# A helical minibinder against a pyridoxamine 5'-phosphate oxidase family protein

The target was a pyridoxamine 5'-phosphate oxidase family protein from Streptomycetaceae.

Target sequence: MAAWADREASRHRTELDRAESLRLLGSVSLGRIVFTQDALPAIRPVNHLLHHGEVIIRTHEGAALTSLTEHAEAQGVVVAYEADAIDPATHCGWSVVVTGYCHLVTDPADLAHYEALLHPWTDHRMSHALRIRPHLVTGVRLSPRRDAPERR

Starting binder: SMREIAKRKLRYVFRVVRILARKSKKHREHLYRVGDFIQSVFDTFENRLNEYEDSGDKDEELKREAEFLFEVFLYNVRAIKRYFRKVIREIRNQ

Folding the sequences together gives this model.
């Protein structure tokens, strides 16, 4: 009970600009894709990397592809993607959400390139990669009171 | 206008939800959740559009974000139409 109130009182929220948000998103490899399944939002944890400002993920043939393969628009599928690094003891850290268009990667050269980048822990039986181009980017930093986001 | 287009599509979605929910007890709860969801997506778009208008139609970032949220709304309407076709097929096939 008291721990919840103490943590809330010690935090300060700062909005992050697009460049810093994307840099932080690229500094971790675990996130969550939010997509449309049967006209409702669905969420799946996935591993990603950031490549030339785009989020690249490998897909299992399961639920994530079902929603995307049912939708064949030229602009791609609208998704959200979230990643964070929040200390569970202090609840300080950051969270980044991007919303944008997701495309199935079909170019063999691009697929080979992404497989090379993801090789150490990519299952060779996985057949697809997704590319998310961020359109809306929202980043927040949670820090101890009176602190601005740290400069490097 | 984006607002009037969105309002017409929202009304269409709710009309179809009500029709299909009467025809299928099996799909009824899911259909009502789809209605609640698209209303929430519309509200998000409209709130951002209101912020842009409150700025005196001057904040270009708010304008771009409202336009993208309109695209998100339209995308979800299209996904809902695909879901409606799935429900119709299932009703026919029992």
């Amino acid at each position: 009970m008291a721990a919840w109130a103490d943590r809330e009182a010690s935090r300060h929220r700062t909005e992050l600009d697009r460049a810093e948000s994307l840099r932080l998103l690229g500094s971790v490899s675990l996130g969550r894709i939010v997509f449309t399944q049967d006209a409702l939002p669905a969420i799946r944890p996935v591993n990603h990397l950031l490549h030339h400002g785009e989020v690249i993920i490998r897909t299992h043939e399961g639920a994530a592809l079902t929603s995307l393969t049912e939708h064949a628009e030229a602009q791609g599928v609208v998704v959200a993607y979230e990643a964070d690094a929040i200390d569970p003891a202090t609840h300080c850290g950051w969270s980044v959400v991007v919303t944008g268009y997701c495309h199935l990667v079909t170019d063999p050269a691009d697929l080979a390139h992404y497989e090379a980048l993801l090789h150490p822990w990519t299952d060779h039986r996985m057949s697809h990669a997704l590319r998310i181009r961020p359109h809306l980017v929202t980043g927040v930093r949670l820090s101890p009171r009176r602190d601005a986001p740290e400069r490097r | 206008s984006m607002r009037e287009i969105a309002k017409r599509k929202l009304r269409y979605v709710f009309r179809v939800v009500r029709i299909l929910a009467r025809k299928s007890k099996k799909h009824r709860e899911h259909l009502y959740r789809v209605g609640d969801f698209i209303q929430s997506v519309f509200d998000t778009f409209e709130n951002r559009l209101n912020e842009y208008e409150d700025s005196g139609d001057k904040d270009e970032e708010l304008k771009r974000e409202a336009e993208f949220l309109f695209e998100v709304f339209l995308y979800n309407v299209r996904a809902i139409k695909r879901y409606f076709r799935k429900v119709i097929r299932e009703i026919r096939n029992q």

All structures here were computed, and every statement about binding is a prediction drawn from a modeled interface, not a measurement.

## Helix 3 and the target's strands

The first candidate combined p.Phe68Gln and p.Leu69Tyr, and predicted affinity fell sharply. In the starting binder, Phe68 on helix 3 lay against the target's strand residues Thr99, Tyr101, His135 and Leu136, while its neighbor Leu69 only grazed that leucine. The candidate could not be placed reliably on the target. Trading a broad nonpolar ring for a polar amide probably cost packing, though the bulky tyrosine may have contributed.

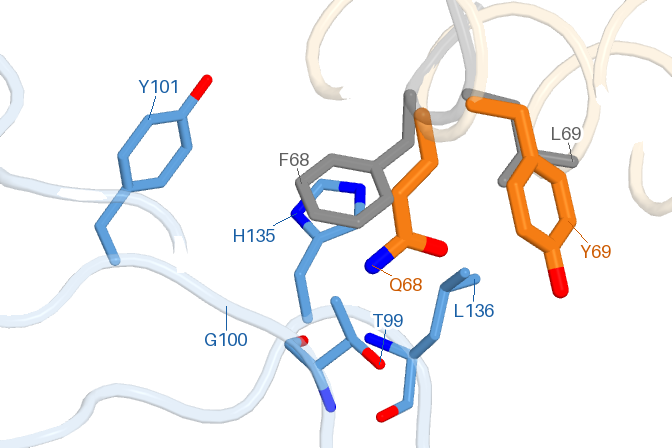
The mutations p.Phe68Gln and p.Leu69Tyr, laid onto the earlier pose near the target's Thr99, Tyr101, His135 and Leu136, with old side chains gray, new ones orange and target residues blue. The close-ups each come from a single predicted structure, whose polar contacts are dashed; the description keeps to bonds found in a majority of the models.

Next came p.Phe37Tyr with p.Phe68Thr, a pair that scored below the starting design. The binder's Phe37, on helix 2, had rested on the target's Leu40 and Pro41. Tyrosine brought a hydroxyl to that nonpolar spot, and threonine was presumably too short to cover the surface that Phe68 had covered. With no dependable model of the complex, the cost could not be divided between them.

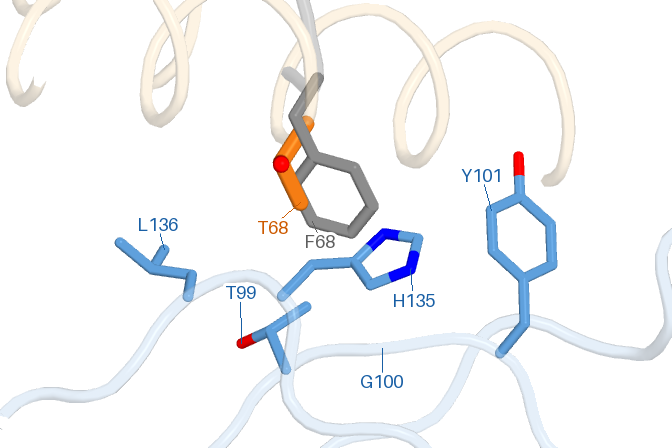
The mutation p.Phe68Thr beside the target's Thr99, Tyr101, His135 and Leu136.

The pairing of p.Phe68Trp and p.Tyr75His was predicted to weaken binding. The binder's Tyr75 had leaned on the target's Val77 and Val78, and histidine offered those valines a smaller, more polar ring. Tryptophan kept position 68 aromatic but may have been too wide. Both explanations were inferences, because the candidate's placement was uncertain.

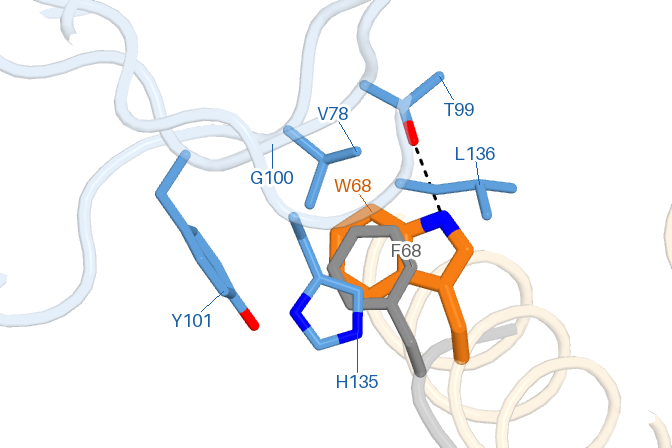
The mutation p.Phe68Trp near the target's Val78, Thr99, Tyr101, His135 and Leu136.

With p.Phe68Tyr, p.Tyr75Glu and p.Ile80Leu together, predicted affinity dropped steeply. Glutamate put a charge where the binder's ring had covered the target's valines, a setting likely to strip away water without offering a compensating partner. Leucine also reshaped the side chain that had met the target's Ala39. No convincing bound arrangement emerged.

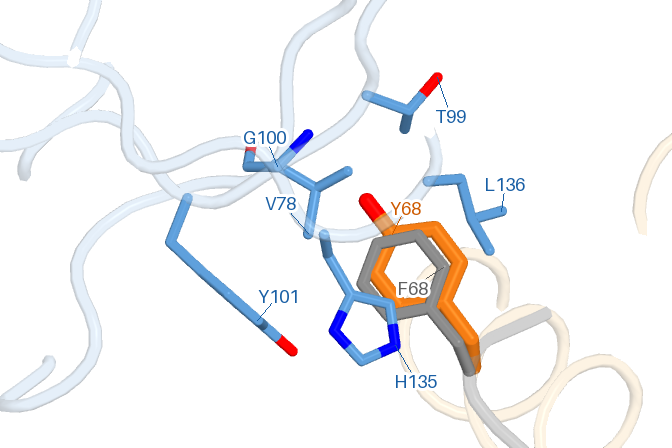
The mutation p.Phe68Tyr near the target's Val78, Thr99, Tyr101, His135 and Leu136.

A candidate carrying p.Phe68Tyr alone scored below the starting design. One added hydroxyl was enough to leave the docking in doubt, which suggested that the target's patch around Tyr101 and Leu136 had little room for a longer ring with a polar tip. The loss was smaller than in the previous candidate, so the mutations at binder positions 75 and 80 had probably added a cost, separately or together.

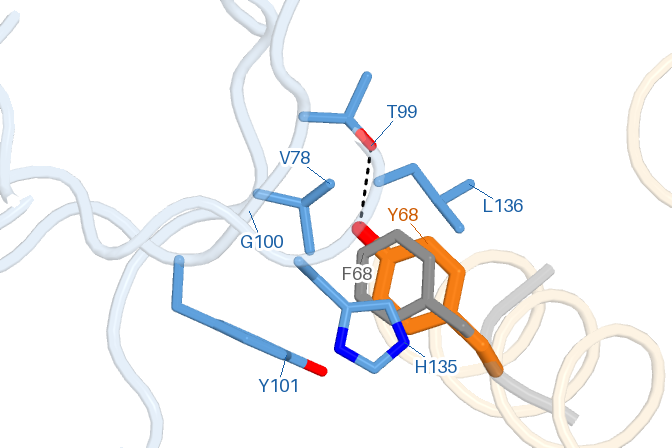
The single mutation p.Phe68Tyr, with the target's Val78, Thr99, Tyr101, His135 and Leu136.

## Polar positions and the margins of the interface

Predicted affinity fell with p.Arg82Val. Neither arginine nor valine at this helix 3 position held a lasting contact with the target, so contacts did not explain the result. Valine is a poorer helix former, and the lost positive charge might have complemented nearby acidic residues of the target, but both ideas remained conjecture.

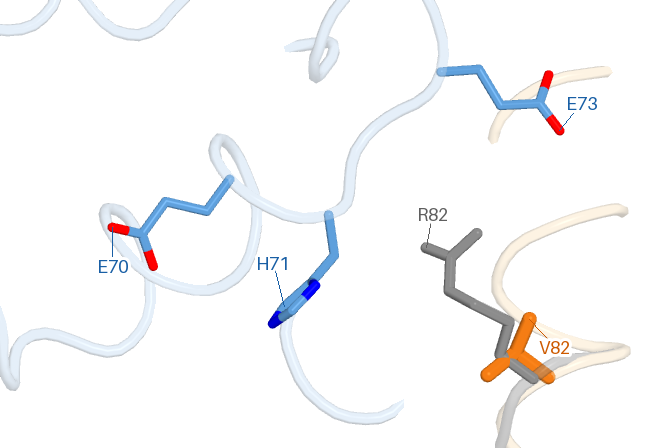
The mutation p.Arg82Val near the target's Glu70, His71 and Glu73.

The combination of p.Phe68Glu, p.Glu71Arg and p.Arg82Val was predicted to weaken binding greatly. The binder's Glu71 had formed a hydrogen bond with the target's Tyr101, and arginine replaced that acceptor with a longer, oppositely charged donor. Meanwhile, a carboxylate took the place of the Phe68 ring. The complex no longer modeled convincingly, and the loss exceeded that from p.Arg82Val alone, pointing to further harm at position 68, position 71 or both.

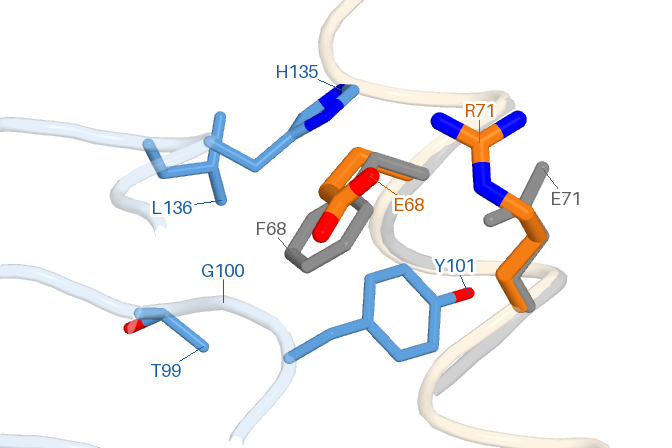
The mutations p.Phe68Glu and p.Glu71Arg, laid onto the earlier pose by the target's Thr99, Tyr101, His135 and Leu136.

Another candidate brought together p.Arg33Val, p.Ala79Thr and p.Arg82Leu, and it scored far below the starting design. The binder's Arg33, on helix 2, had lain against the target's Leu40, a reminder that arginine's long stem can serve as a nonpolar surface. Valine may have lacked the reach. The binder's Ala79 had just brushed the target's Thr36 and Ala39, where threonine could have been crowded, while position 82 again lost its charge. No trustworthy pose was available to test these readings.

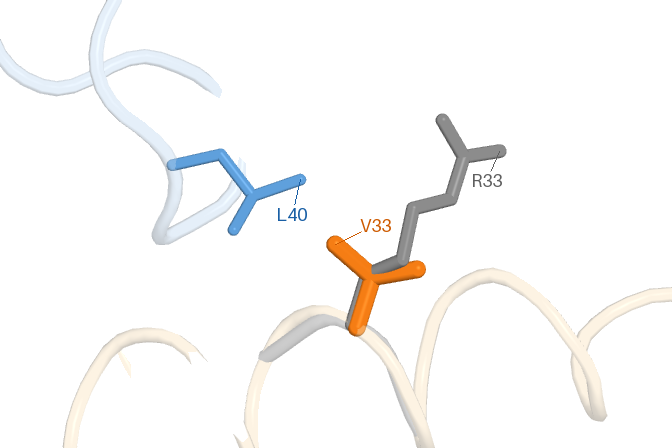
The mutation p.Arg33Val, laid onto the earlier pose next to the target's Leu40.

On its own, p.Glu71Leu lowered predicted affinity. Leucine's side chain could not make the hydrogen bond that the binder's glutamate had made with the target's Tyr101, and the binding geometry became uncertain. This site appeared to value a polar partner for the tyrosine over extra hydrophobic surface.

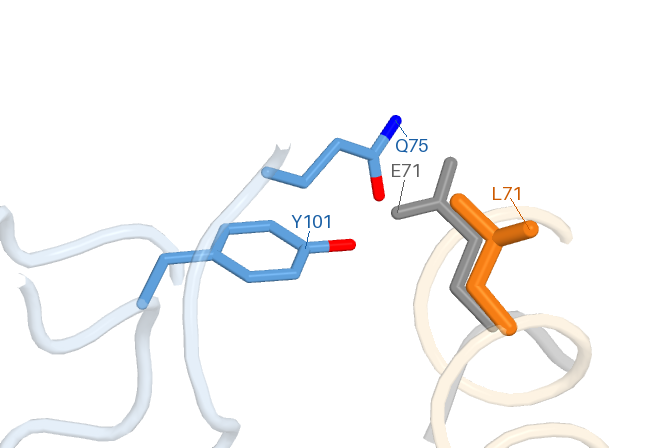
The mutation p.Glu71Leu beside the target's Gln75 and Tyr101.

The mutation p.Ile80Phe was predicted to weaken binding. The binder's isoleucine had sat against Ala39 in a target loop, whereas phenylalanine made only glancing contact with it. A larger side chain thus gave less packing, perhaps because the rigid ring could not turn into the available space.

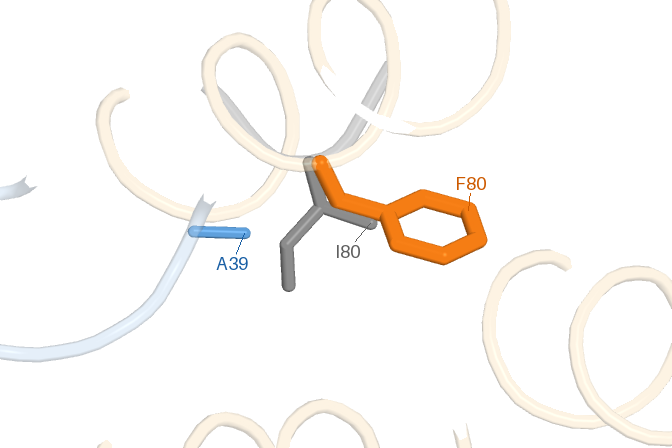
The mutation p.Ile80Phe next to the target's Ala39.

With p.Val13Phe, predicted affinity fell a long way. The binder's Val13 lay on helix 1 and had no persistent contact with the target, yet the candidate lost any well-defined placement. No interface contact accounted for this. The large ring may have disturbed the packing among the binder's own helices.

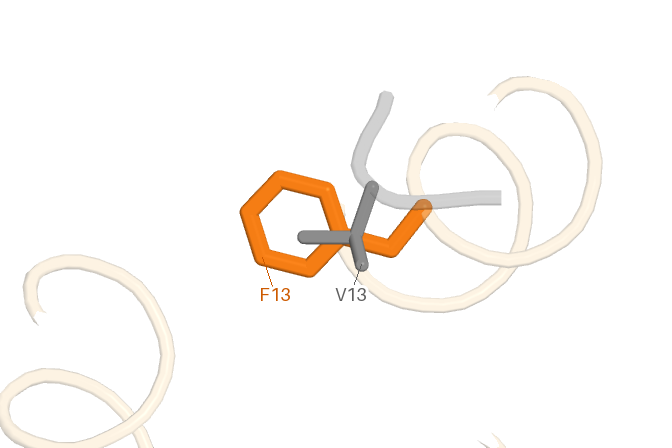
The mutation p.Val13Phe, with no target residue close enough to be drawn.

The candidate with p.Phe68Leu and p.Ala79Thr scored well below the starting design, by a large margin. Leucine kept binder position 68 hydrophobic but gave up the flat face that had met the target's Tyr101 and its neighbors. Threonine again added bulk near the target's Thr36 and Ala39. The docking was unreliable, and since neither mutation had been tested alone, either could have been responsible.

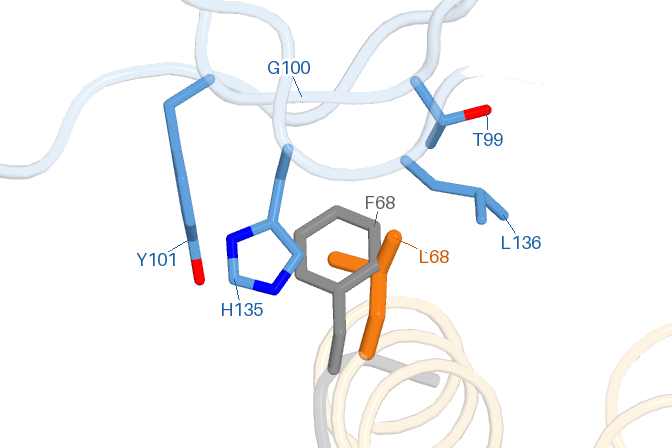
The mutation p.Phe68Leu beside the target's Thr99, Tyr101, His135 and Leu136.

## Helix 2 and the target's Asp38 loop

The single mutation p.His30Lys was predicted to strengthen binding. Like the histidine before it, the binder's Lys30 hydrogen-bonded to the backbone of the target's Asp38 and rested on the target's Leu40. Elsewhere, the binder's Phe37 gained contact with the target's Ala39, while the binder's Tyr83 lost its packing against Asp38. Lysine plausibly suited this spot because it offered a flexible nonpolar stem to the leucine and a positive tip near the aspartate. This candidate became the best design so far.

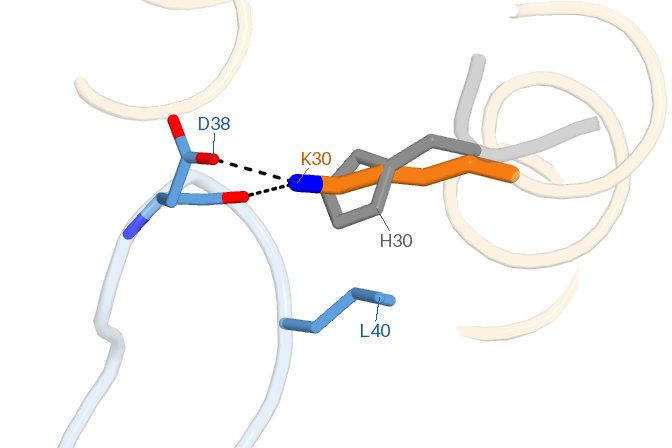
The mutation p.His30Lys with the target's Asp38 and Leu40.

## Along helix 3 and its neighboring helices

Adding p.Glu65Asp and p.Ile91Leu to the Lys30 design raised predicted affinity. At binder position 65, aspartate kept glutamate's contact with the target's Leu136, using a shorter side chain of the same charge. Position 91, near the end of helix 3, made no regular contact with the target before or after, although leucine generally favors helices more than isoleucine does. The contacts gave no clear reason for the gain, and both mutations were carried forward.

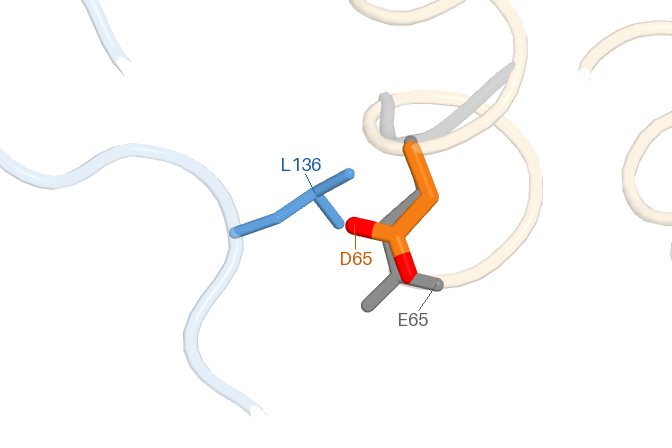
The mutation p.Glu65Asp beside the target's Leu136.

The next candidate added p.Val13Ile, p.Thr44Asp and p.Ile80Thr, and it scored above the best design so far. Binder positions 13 and 44, on helices 1 and 2, stayed out of sustained contact with the target. Ile80 had by then been only skimming the target's Ala39, and threonine did the same. The binder's Lys30 even lost its hydrogen bond to the backbone of the target's Asp38, so these changes did not explain the gain. All three mutations were kept, with none individually credited.

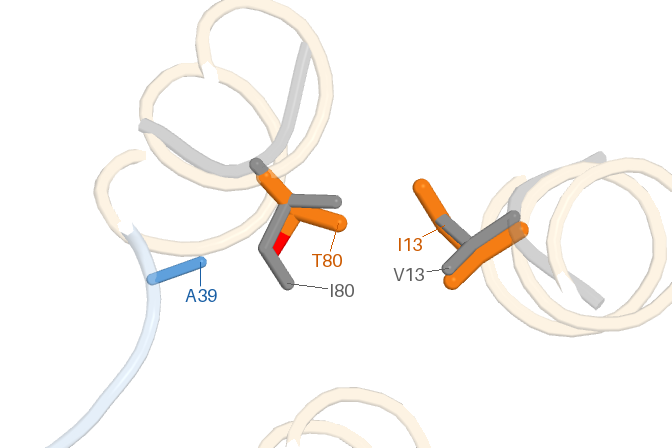
The mutations p.Ile80Thr and p.Val13Ile, with the target's Ala39.

When p.Phe68Leu, p.Leu69Val and p.Glu71Pro were added to that design, predicted affinity plunged. The binder's Phe68 had been covering the target's Thr99, Gly100, Tyr101, His135 and Leu136, with Leu69 also against Leu136 and Glu71 hydrogen-bonded to Tyr101. The mutations shrank both hydrophobic side chains and removed the hydrogen bond acceptor, and proline probably distorted helix 3 as well. No credible pose was found, and the mutations were dropped.

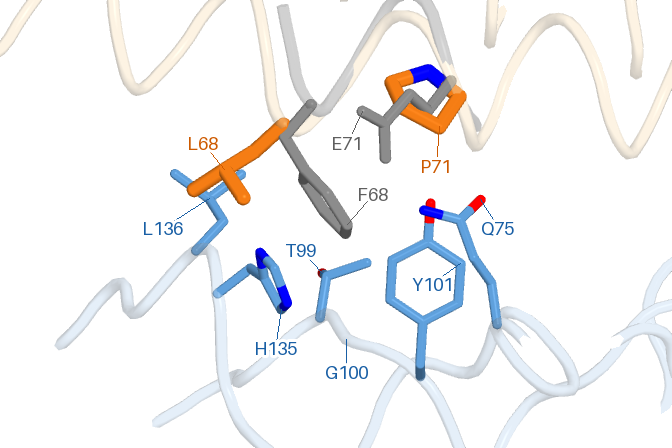
The mutations p.Phe68Leu and p.Glu71Pro, laid onto the earlier pose near the target's Gln75, Thr99, Tyr101, His135 and Leu136.

## The interface as a whole

The best design overall carried p.Val13Ile, p.His30Lys, p.Thr44Asp, p.Glu65Asp, p.Ile80Thr and p.Ile91Leu. It was predicted to bind far more strongly than the starting design, and its interface was modeled with confidence.

Final binder: SMREIAKRKLRYIFRVVRILARKSKKHREKLYRVGDFIQSVFDDFENRLNEYEDSGDKDEELKRDAEFLFEVFLYNVRATKRYFRKVIRELRNQ

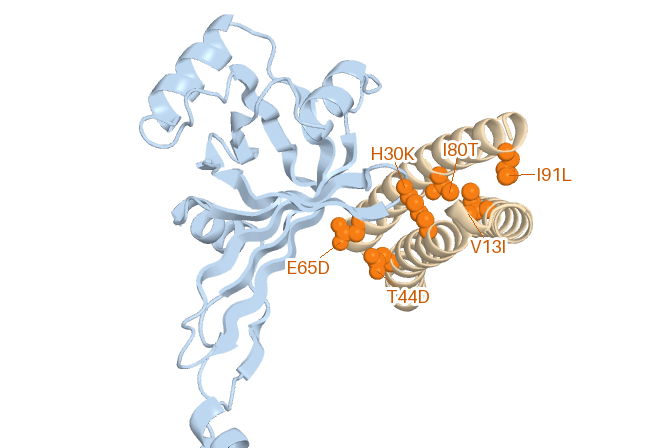
The whole final complex, with the target pale blue, the binder pale orange and the side chains that differ from the start shown as orange spheres.

On the target's strands, the predictions favored phenylalanine at binder position 68, spanning Thr99 to Tyr101, His135 and Leu136. Every candidate that replaced it scored lower, although only tyrosine was tested alone. Beside it, they favored a hydrogen bond partner for the target's Tyr101, supplied by Glu71. The binder's Asp65 and Leu69 lay against the target's Leu136, while its Val72 and Tyr75 gave nonpolar cover to the target's Val78, with Tyr75 also reaching Val77.

Around the target's Asp38 to Pro41, the favored design paired nonpolar packing with positive charge. The binder's Lys30, Arg33, Val34 and Phe37 gathered on the target's Leu40, and its Val34, Phe37 and Tyr83 met the target's Ala39. The binder's Lys30 and Lys86 formed salt bridges with the target's Asp38. Two polar links that were never varied completed the interface: binder Arg78 to target Glu73, and binder Asn76 to target Thr36.

The predictions argued against tyrosine at binder position 68, leucine at 71, valine at 82 and phenylalanine at 13 or 80. With less certainty, since the evidence came from combined mutations, they discouraged charge at 68 or 75, a short side chain at 33, threonine at 79 and proline within helix 3. Overall, they favored keeping the aromatic contacts intact, placing lysine by the target's Asp38 and making only modest changes in size around them.